Designing a minibinder against ribosomal protein uL23

The target is bacterial uL23, a protein of the large ribosomal subunit. The site joins a strand and loops near the start of its chain with several helical segments and the chain's tail, offering nonpolar side chains among charged ones.

Target sequence: MDLDQVIIKPVITEKSTLIRDKQNKYVFIVDKKADKISIYKAIKNMFNVSPLKINVINVGGKLKRVRYKYGFTSSFKKAVITLKKGDKIAIFEGV

Starting binder, 89 residues: GPEEMLRALFRATADLPPDELAYVLRLAGIPAPRSVSAAEFRRAVEERFERIMREARGPLDMARRLAELTFLLYRGAPRARLERARREQ

Structure prediction before any mutation:
């Protein structure tokens, strides 16, 4: 897996903004096949920072009812990246 | 603010030639010809930022849309460099 395919998009919510401001933690959606090592390398390569900690959360699809039908929502993988004090990811500085 | 996001982006893309700048725009979903000058690149990005700020449905929506666009543009630079390296092999 190429490193530029590991990180899919940033997660921007009220909760993710709060933990970024208070705990220097950054949340991304990542490829379902990504592991901690590949996520670490992708963050370091893309943003030139070395994460202190990476937590991975697998979010499974949920059974959902729409107009007398059932279906699953998409599953995805989240990564919570903890950076050391002084390190920042620039794309979030506009928030 | 948005000015800091733009400054970081333009710094990260400062070394790209016109065809790679155009490629970065297209990867981010901004229509572009085969090449663009640095000035054209900045104008295209600033216009899209301005549109997002004008059309967003609140501060969180604006923040999310600006961050997502900036991430795609930021990721585009290393992809352009990788594409150039492949062509040179």
């Amino acid at each position: 897996m190429d490193l530029d395919q590991v990180i899919i998009k940033p997660v921007i919510t009220e909760k993710s903004t709060l933990i970024r401001d208070k705990q220097n933690k950054y949340v991304f959606i990542v490829d379902k096949k990504a592991d901690k090592i590949s996520i670490y390398k992708a963050i370091k390569n893309m943003f030139n920072v070395s994460p202190l900690k990476i937590n991975v959360i697998n979010v499974g699809g949920k059974l959902k009812r729409v107009r007398y039908k059932y279906g699953f929502t998409s599953s995805f993988k989240k990564a919570v990246i903890t950076l050391k004090k002084g390190d920042k990811i620039a794309i979030f500085e506009g928030v | 603010g948005p000015e800091e996001m733009l400054r970081a982006l333009f710094r990260a893309t400062a070394d790209l030639p016109p065809d790679e700048l155009a490629y970065v725009l297209r990867l981010a979903g901004i229509p572009a010809p085969r090449s663009v000058s640095a000035a054209e690149f900045r104008r295209a990005v600033e216009e899209r930022f301005e549109r997002i700020m004008r059309e967003a449905r609140g501060p969180l929506d604006m923040a999310r849309r600006l961050a997502e666009l900036t991430f795609l543009l930021y990721r585009g630079a290393p992809r352009a460099r990788l594409e150039r390296a492949r062509r040179e092999q």

The starting binder meets the target mainly through its fourth helix, with further contacts from its first helix and N-terminus. All structures and binding effects here come from computation, not experiment. Each mutant is made from the best design so far, called the incumbent, and is compared with it.

How does R64L affect the binder's recognition of the target? Predicted recognition suffers, and the starting design remains the incumbent. On the binder's fourth helix, both arginine and leucine rest against target Ile12. Binder Leu82 gains a contact with target Asp2, but binder Leu60 leaves target Ile12 and binder Glu68 leaves target Pro10. The branched leucine may disturb how its neighbours sit.

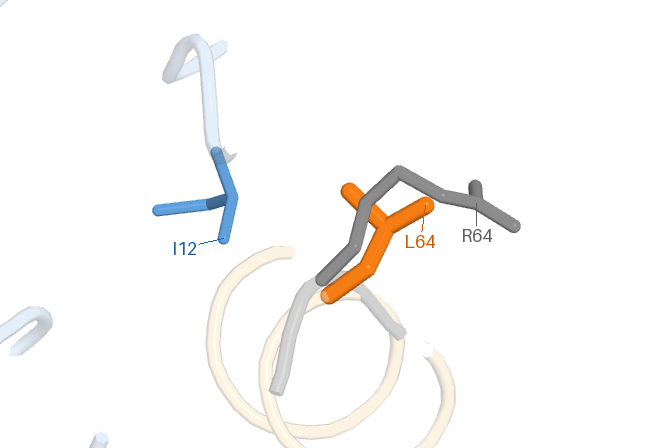
R64L beside target Ile12, with the old side chain in gray, the new one in orange and target residues in blue. The close-ups each come from a single predicted structure, whose polar contacts are dashed; only those that persist from model to model count as bonds in the text.

What is the net effect on binding when the incumbent takes A8R? No net effect is predicted, so the substitution is left behind. Ala8, on the binder's first helix, only grazes target Ala90. Arginine reaches target Glu93, and binder Met5 picks up target Val95. Despite the opposite charges, no salt bridge appears, which may limit the benefit.

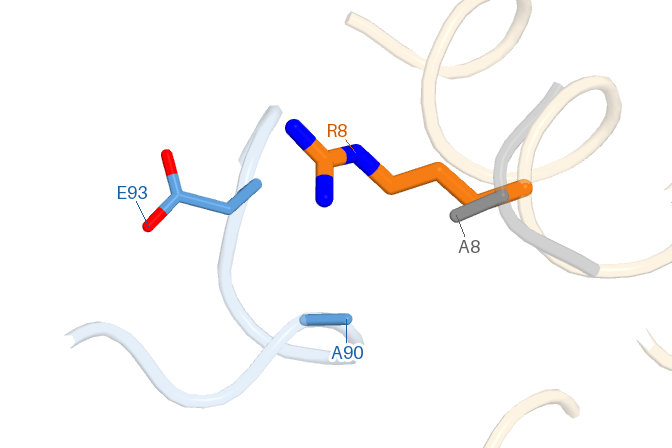
A8R with target Ala90 and Glu93.

Would R86Y count as an affinity-maturing change? No, predicted affinity stays flat, and the incumbent stands. Arg86, late in the binder's fourth helix, forms a salt bridge with target Asp2, whereas tyrosine finds no lasting partner. That bridge seems dispensable, as is common for charge pairs that water can reach.

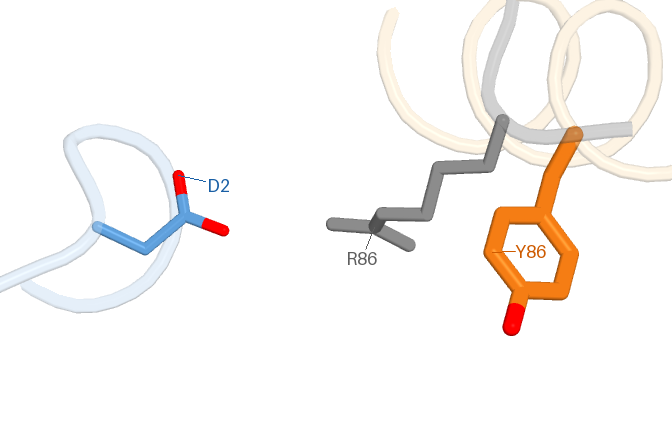
R86Y with target Asp2.

Is A67M good or bad news for binding? It is predicted to be neither, so alanine stays. At this fourth-helix position, methionine extends alanine's contact with target Ile12 to Phe92 and Val95. Binder Tyr74 also gains target Met46, and binder Arg75 hydrogen-bonds to the backbone of target Ile8. These gains may be cancelled as binder Leu60 and Glu68 lose target Ile12 and Pro10, respectively.

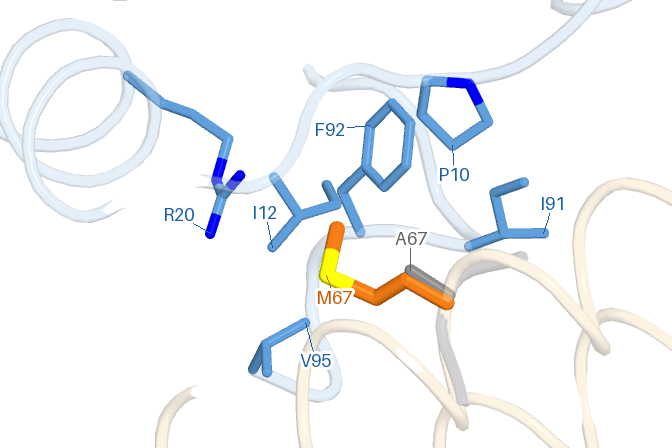
A67M among target Pro10, Ile12, Arg20, Ile91, Phe92 and Val95.

What impact does G1F have on binding strength? Predicted strength increases, and this mutant becomes the incumbent. The binder's N-terminal glycine makes a backbone-to-backbone hydrogen bond with target Glu93, while phenylalanine has no stable contact. The benefit is probably indirect: binder Met5 moves from target Gly94 to the more hydrophobic Val95, binder Ala67 gains target Phe92, and binder Glu4 meets target Glu93.

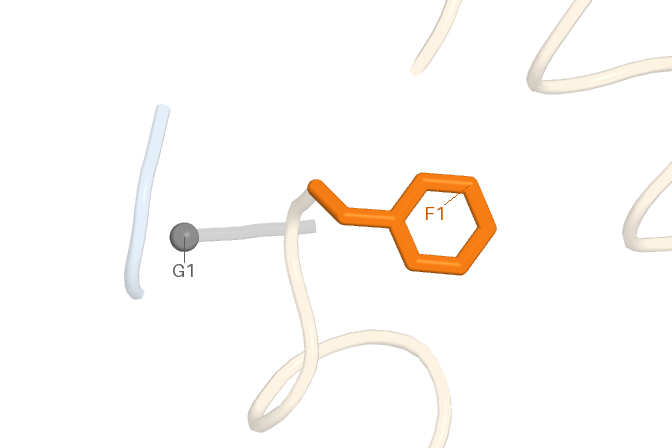
G1F, with the old binder laid onto the new pose and no target residue near enough to draw.

Does F71V help, hurt or make no difference? It hurts predicted binding severely and is dropped. From the binder's fourth helix, Phe71 touches target Ile7, Ile8, Lys9, Pro10, Met46 and Phe47. With valine, the binder cannot be placed reliably on the target. A small, branched side chain presumably cannot cover the broad, mostly nonpolar patch that the ring spans.

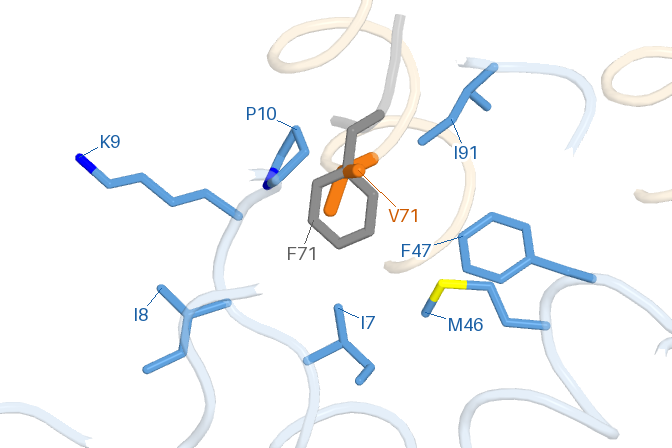
F71V among target Ile7, Ile8, Lys9, Pro10, Met46, Phe47 and Ile91.

What does M5E do to recognition of the target? Modelled recognition suffers greatly, so methionine stays. Met5, on the binder's first helix, lies against target Ile91 and Val95. Glutamate keeps Ile91, adds target Ala90 and hydrogen-bonds to the backbone of target Gly94, but gives up Val95. Binder Ala67 also loses target Phe92, and binder Glu4 parts from the like-charged target Glu93. A carboxylate is probably costly to strip of water on this greasy surface.

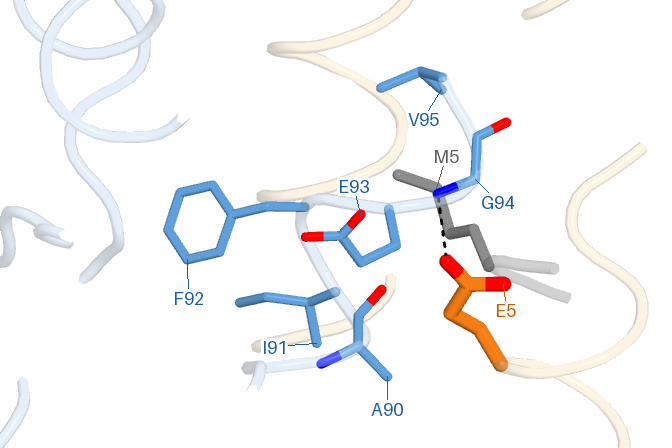
M5E alongside the target stretch from Ala90 to Val95.

On balance, what happens to binding with R79Y? A net loss is predicted, and the incumbent is unchanged. On the binder's fourth helix, both residues touch target Asp4 and hydrogen-bond to its backbone, but only arginine forms a salt bridge with it. This charge pair appears to matter more than the one made by binder Arg86.

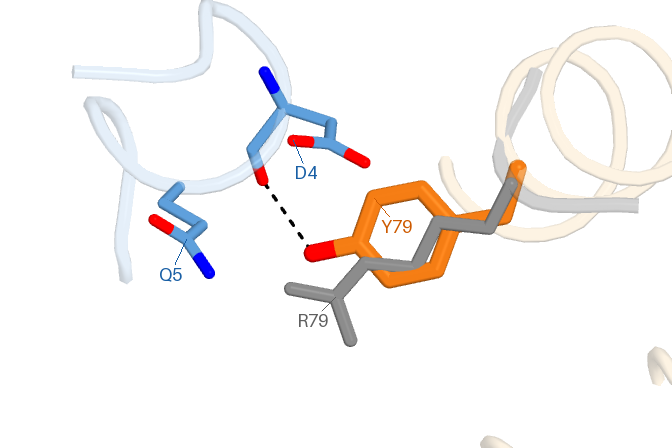
R79Y with target Asp4 and Gln5.

Does A67S mature affinity? Yes, computed affinity rises, and the incumbent becomes G1F/A67S. Serine touches target Ile12 and Phe92 from the fourth helix just as alanine does. It adds a hydroxyl with little bulk, but no new hydrogen bond to the target appears in this mutant, so the contacts leave the gain unexplained.

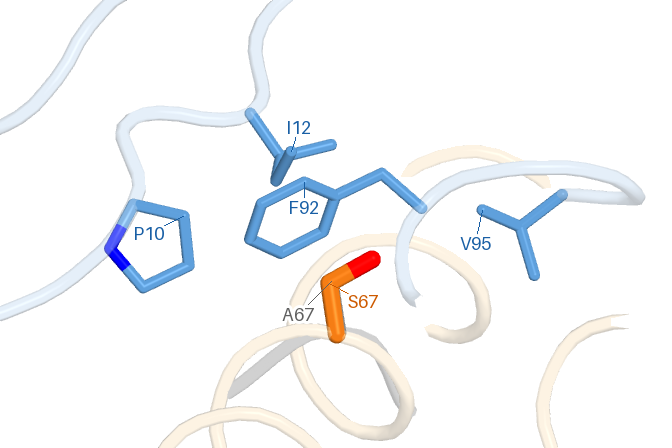
A67S among target Pro10, Ile12, Phe92 and Val95.

What kind of news is M5Q for binding? It is bad news in the prediction, and the mutant is set aside. Glutamine stays against target Ile91 and hydrogen-bonds to its backbone, but loses methionine's contact with target Val95. Because glutamine is neutral, charge is unlikely to be the whole problem at binder position 5; lost nonpolar packing probably counts too.

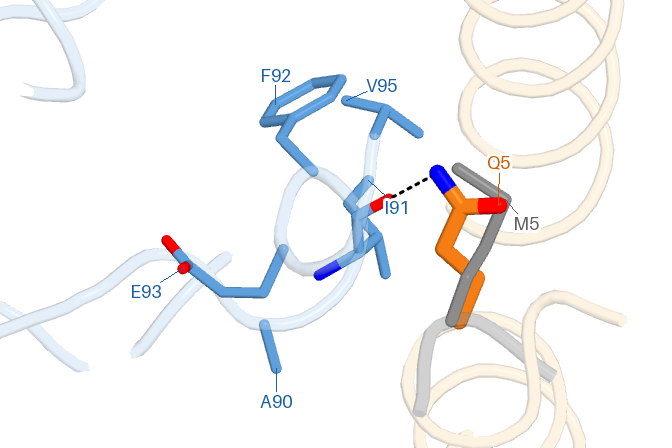
M5Q with target Ala90, Ile91, Phe92, Glu93 and Val95.

How does binding strength respond to L60M? Predicted strength is essentially unaffected, and leucine is retained. In the incumbent, Leu60 on the fourth helix covers target Ile12 and Thr13. Methionine keeps both and extends to target Glu14, suggesting that either sizeable nonpolar side chain serves and the extra reach adds little.

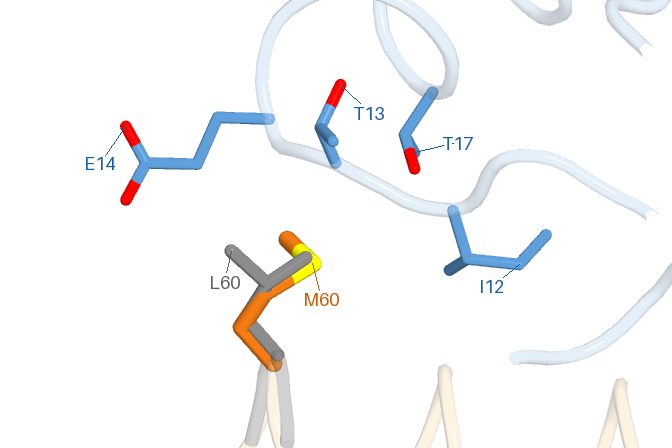
L60M with target Ile12, Thr13, Glu14 and Thr17.

Is A8V helpful, harmful or neutral? It helps predicted binding, making G1F/A8V/A67S the incumbent. By now the binder's Ala8 touches target Ala90 and Ile91, and valine keeps both partners. Its compact nonpolar bulk may fit them more snugly, something the long, charged arginine would not offer. Binder Glu4 also loses contact with target Glu93, possibly easing repulsion between the two acids.

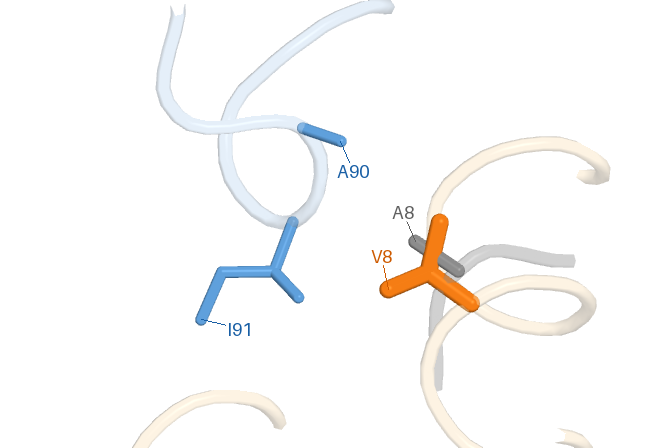
A8V with target Ala90 and Ile91.

How well does the binder recognise the target after L60G? Recognition is predicted to suffer, so leucine stays. Binder Leu60 now contacts target Ile12, Thr13 and Glu14, and glycine holds none of them. Glycine also tends to loosen helices. Either effect would fit the tolerance for methionine, which preserves the packing and suits a helix.

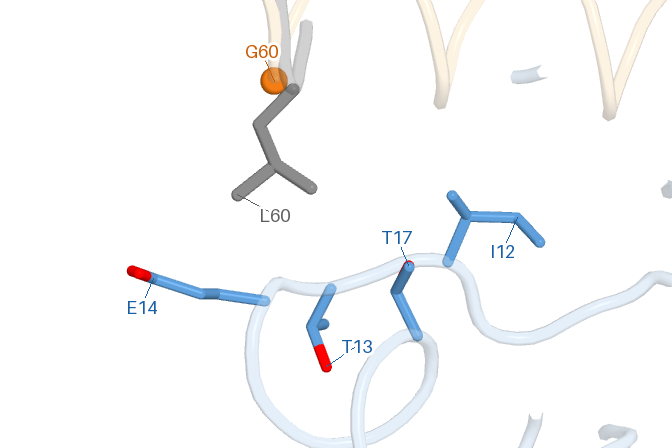
L60G with target Ile12, Thr13, Glu14 and Thr17.

What is the net result of L66F for binding? No net change is computed, and the incumbent holds. Leu66, on the binder's fourth helix, has no persistent target contact, while the larger phenylalanine reaches target Val95. Meanwhile binder Glu68 loses target Pro10, so one contact may simply be traded for another.

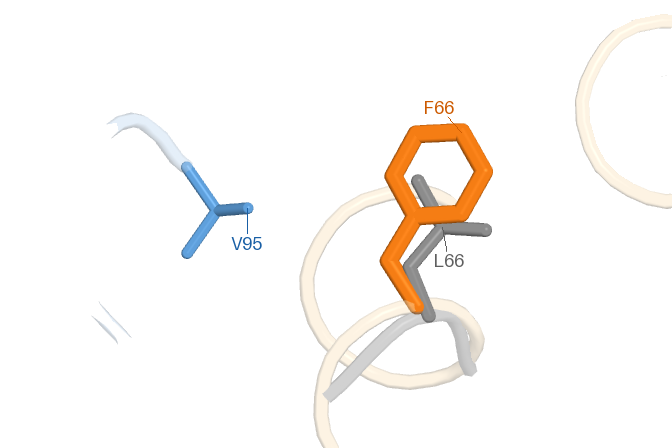
L66F with target Val95.

Would E68F be considered affinity-maturing? No, it sharply erodes predicted affinity and is discarded. Glu68, on the binder's fourth helix, leans on target Pro10, whereas phenylalanine meets target Lys9. Binder Arg64 gains a hydrogen bond to the backbone of target Ile12, but binder Arg75 loses one to the backbone of target Ile7, and binder Leu60 leaves target Glu14. Other mutants lose the Pro10 contact without penalty, so the ring may instead be upsetting how the helix lies along the strand.

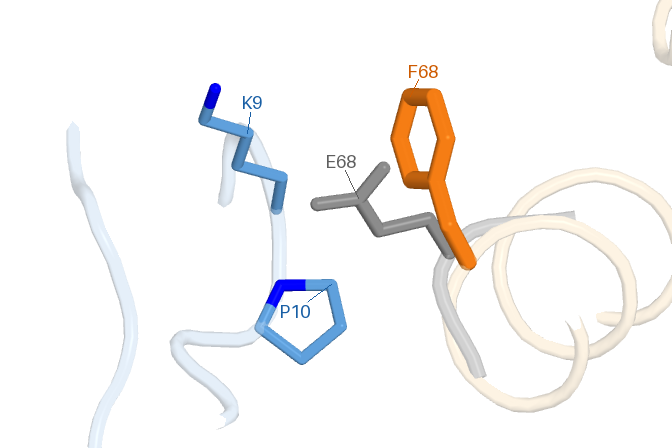
E68F with target Lys9 and Pro10.

Does M5Y bring good or bad news for binding? The predicted news is very bad, and the incumbent keeps methionine. Tyrosine touches target Ala90, Ile91, Glu93 and Gly94 and hydrogen-bonds to the Glu93 backbone. Yet, like glutamate and glutamine, it loses target Val95. Binder Val8 also leaves target Ala90, and binder Leu60 leaves target Glu14. A flexible, nonpolar side chain seems worth more here than added polar contacts.

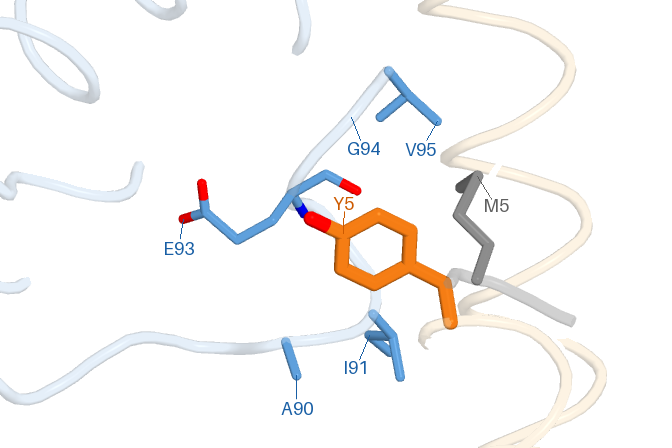
M5Y with target Ala90, Ile91, Glu93, Gly94 and Val95.

What is the impact of P78L on binding strength? Modelled strength increases, and the substitution joins the incumbent. Pro78, within the binder's fourth helix, makes no lasting target contact, while leucine settles against target Leu3, Asp4 and Met46. Binder Leu66 gains target Val95, binder Ser67 hydrogen-bonds to the backbone of target Ile91, and binder Phe71 exchanges target Phe92 for Ile91. Binder Val8 and Leu60 lose target Ile91 and Glu14, respectively. Both the new packing and the removal of a helix-distorting proline may contribute.

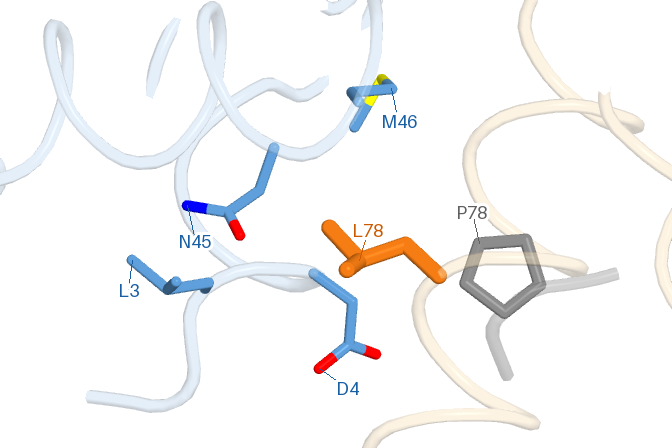
P78L among target Leu3, Asp4, Asn45 and Met46.

How does G76A rate: helpful, harmful or neutral? It harms predicted binding, so glycine remains. Neither residue holds a target contact from this fourth-helix position, yet binder Ser67 loses its hydrogen bond to target Ile91, binder Phe71 leaves that same residue, and binder Leu78 leaves target Met46. Although alanine usually favors helices, its methyl group may nudge this one out of position.

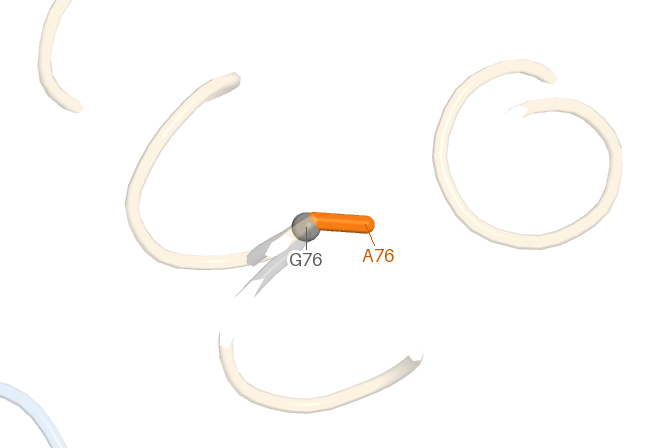
G76A, with no target residue near enough to draw.

The best design overall is G1F/A8V/A67S/P78L. It is predicted to bind far better than the starting design, and its interface is modelled with confidence.

Final sequence: FPEEMLRVLFRATADLPPDELAYVLRLAGIPAPRSVSAAEFRRAVEERFERIMREARGPLDMARRLSELTFLLYRGALRARLERARREQ

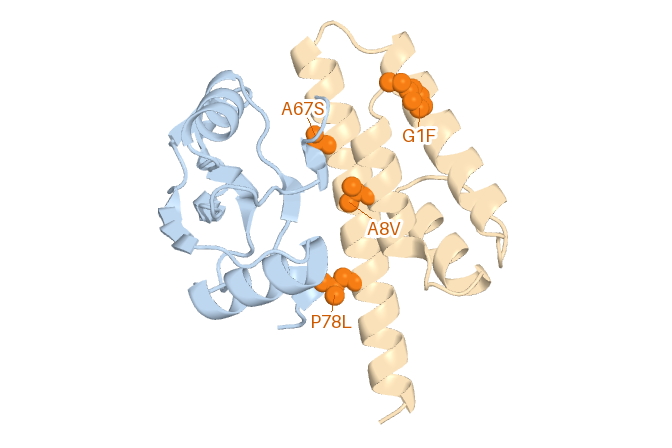
The whole final complex, with the target in pale blue, the binder in pale orange and the side chains that differ from the start as orange spheres.

Against this target, the predictions favor a largely nonpolar helical face centred on a big aromatic residue, binder Phe71, which covers target Ile7 through Pro10, Met46 and Ile91. Binder Thr70 and Tyr74 adjoin it, though neither is tested. Along that helix, they favor leucine or methionine at 60 against target Ile12 and Thr13, serine at 67 near the backbone of target Ile91, leucine over proline at 78, and arginine at 79 to pair with target Asp4. Near the binder's N-terminus, they favor methionine at 5 against target Val95, valine at 8 against target Ala90, and phenylalanine at 1, apparently for an indirect effect.

The predictions argue against shrinking binder positions 60 or 71, putting polar or charged groups at 5, or removing the charge at 79, and against leucine at 64, phenylalanine at 68 and alanine at 76. Extra contacts alone do not ensure better predicted binding, so each substitution is best judged along with what it does to the rest of the interface.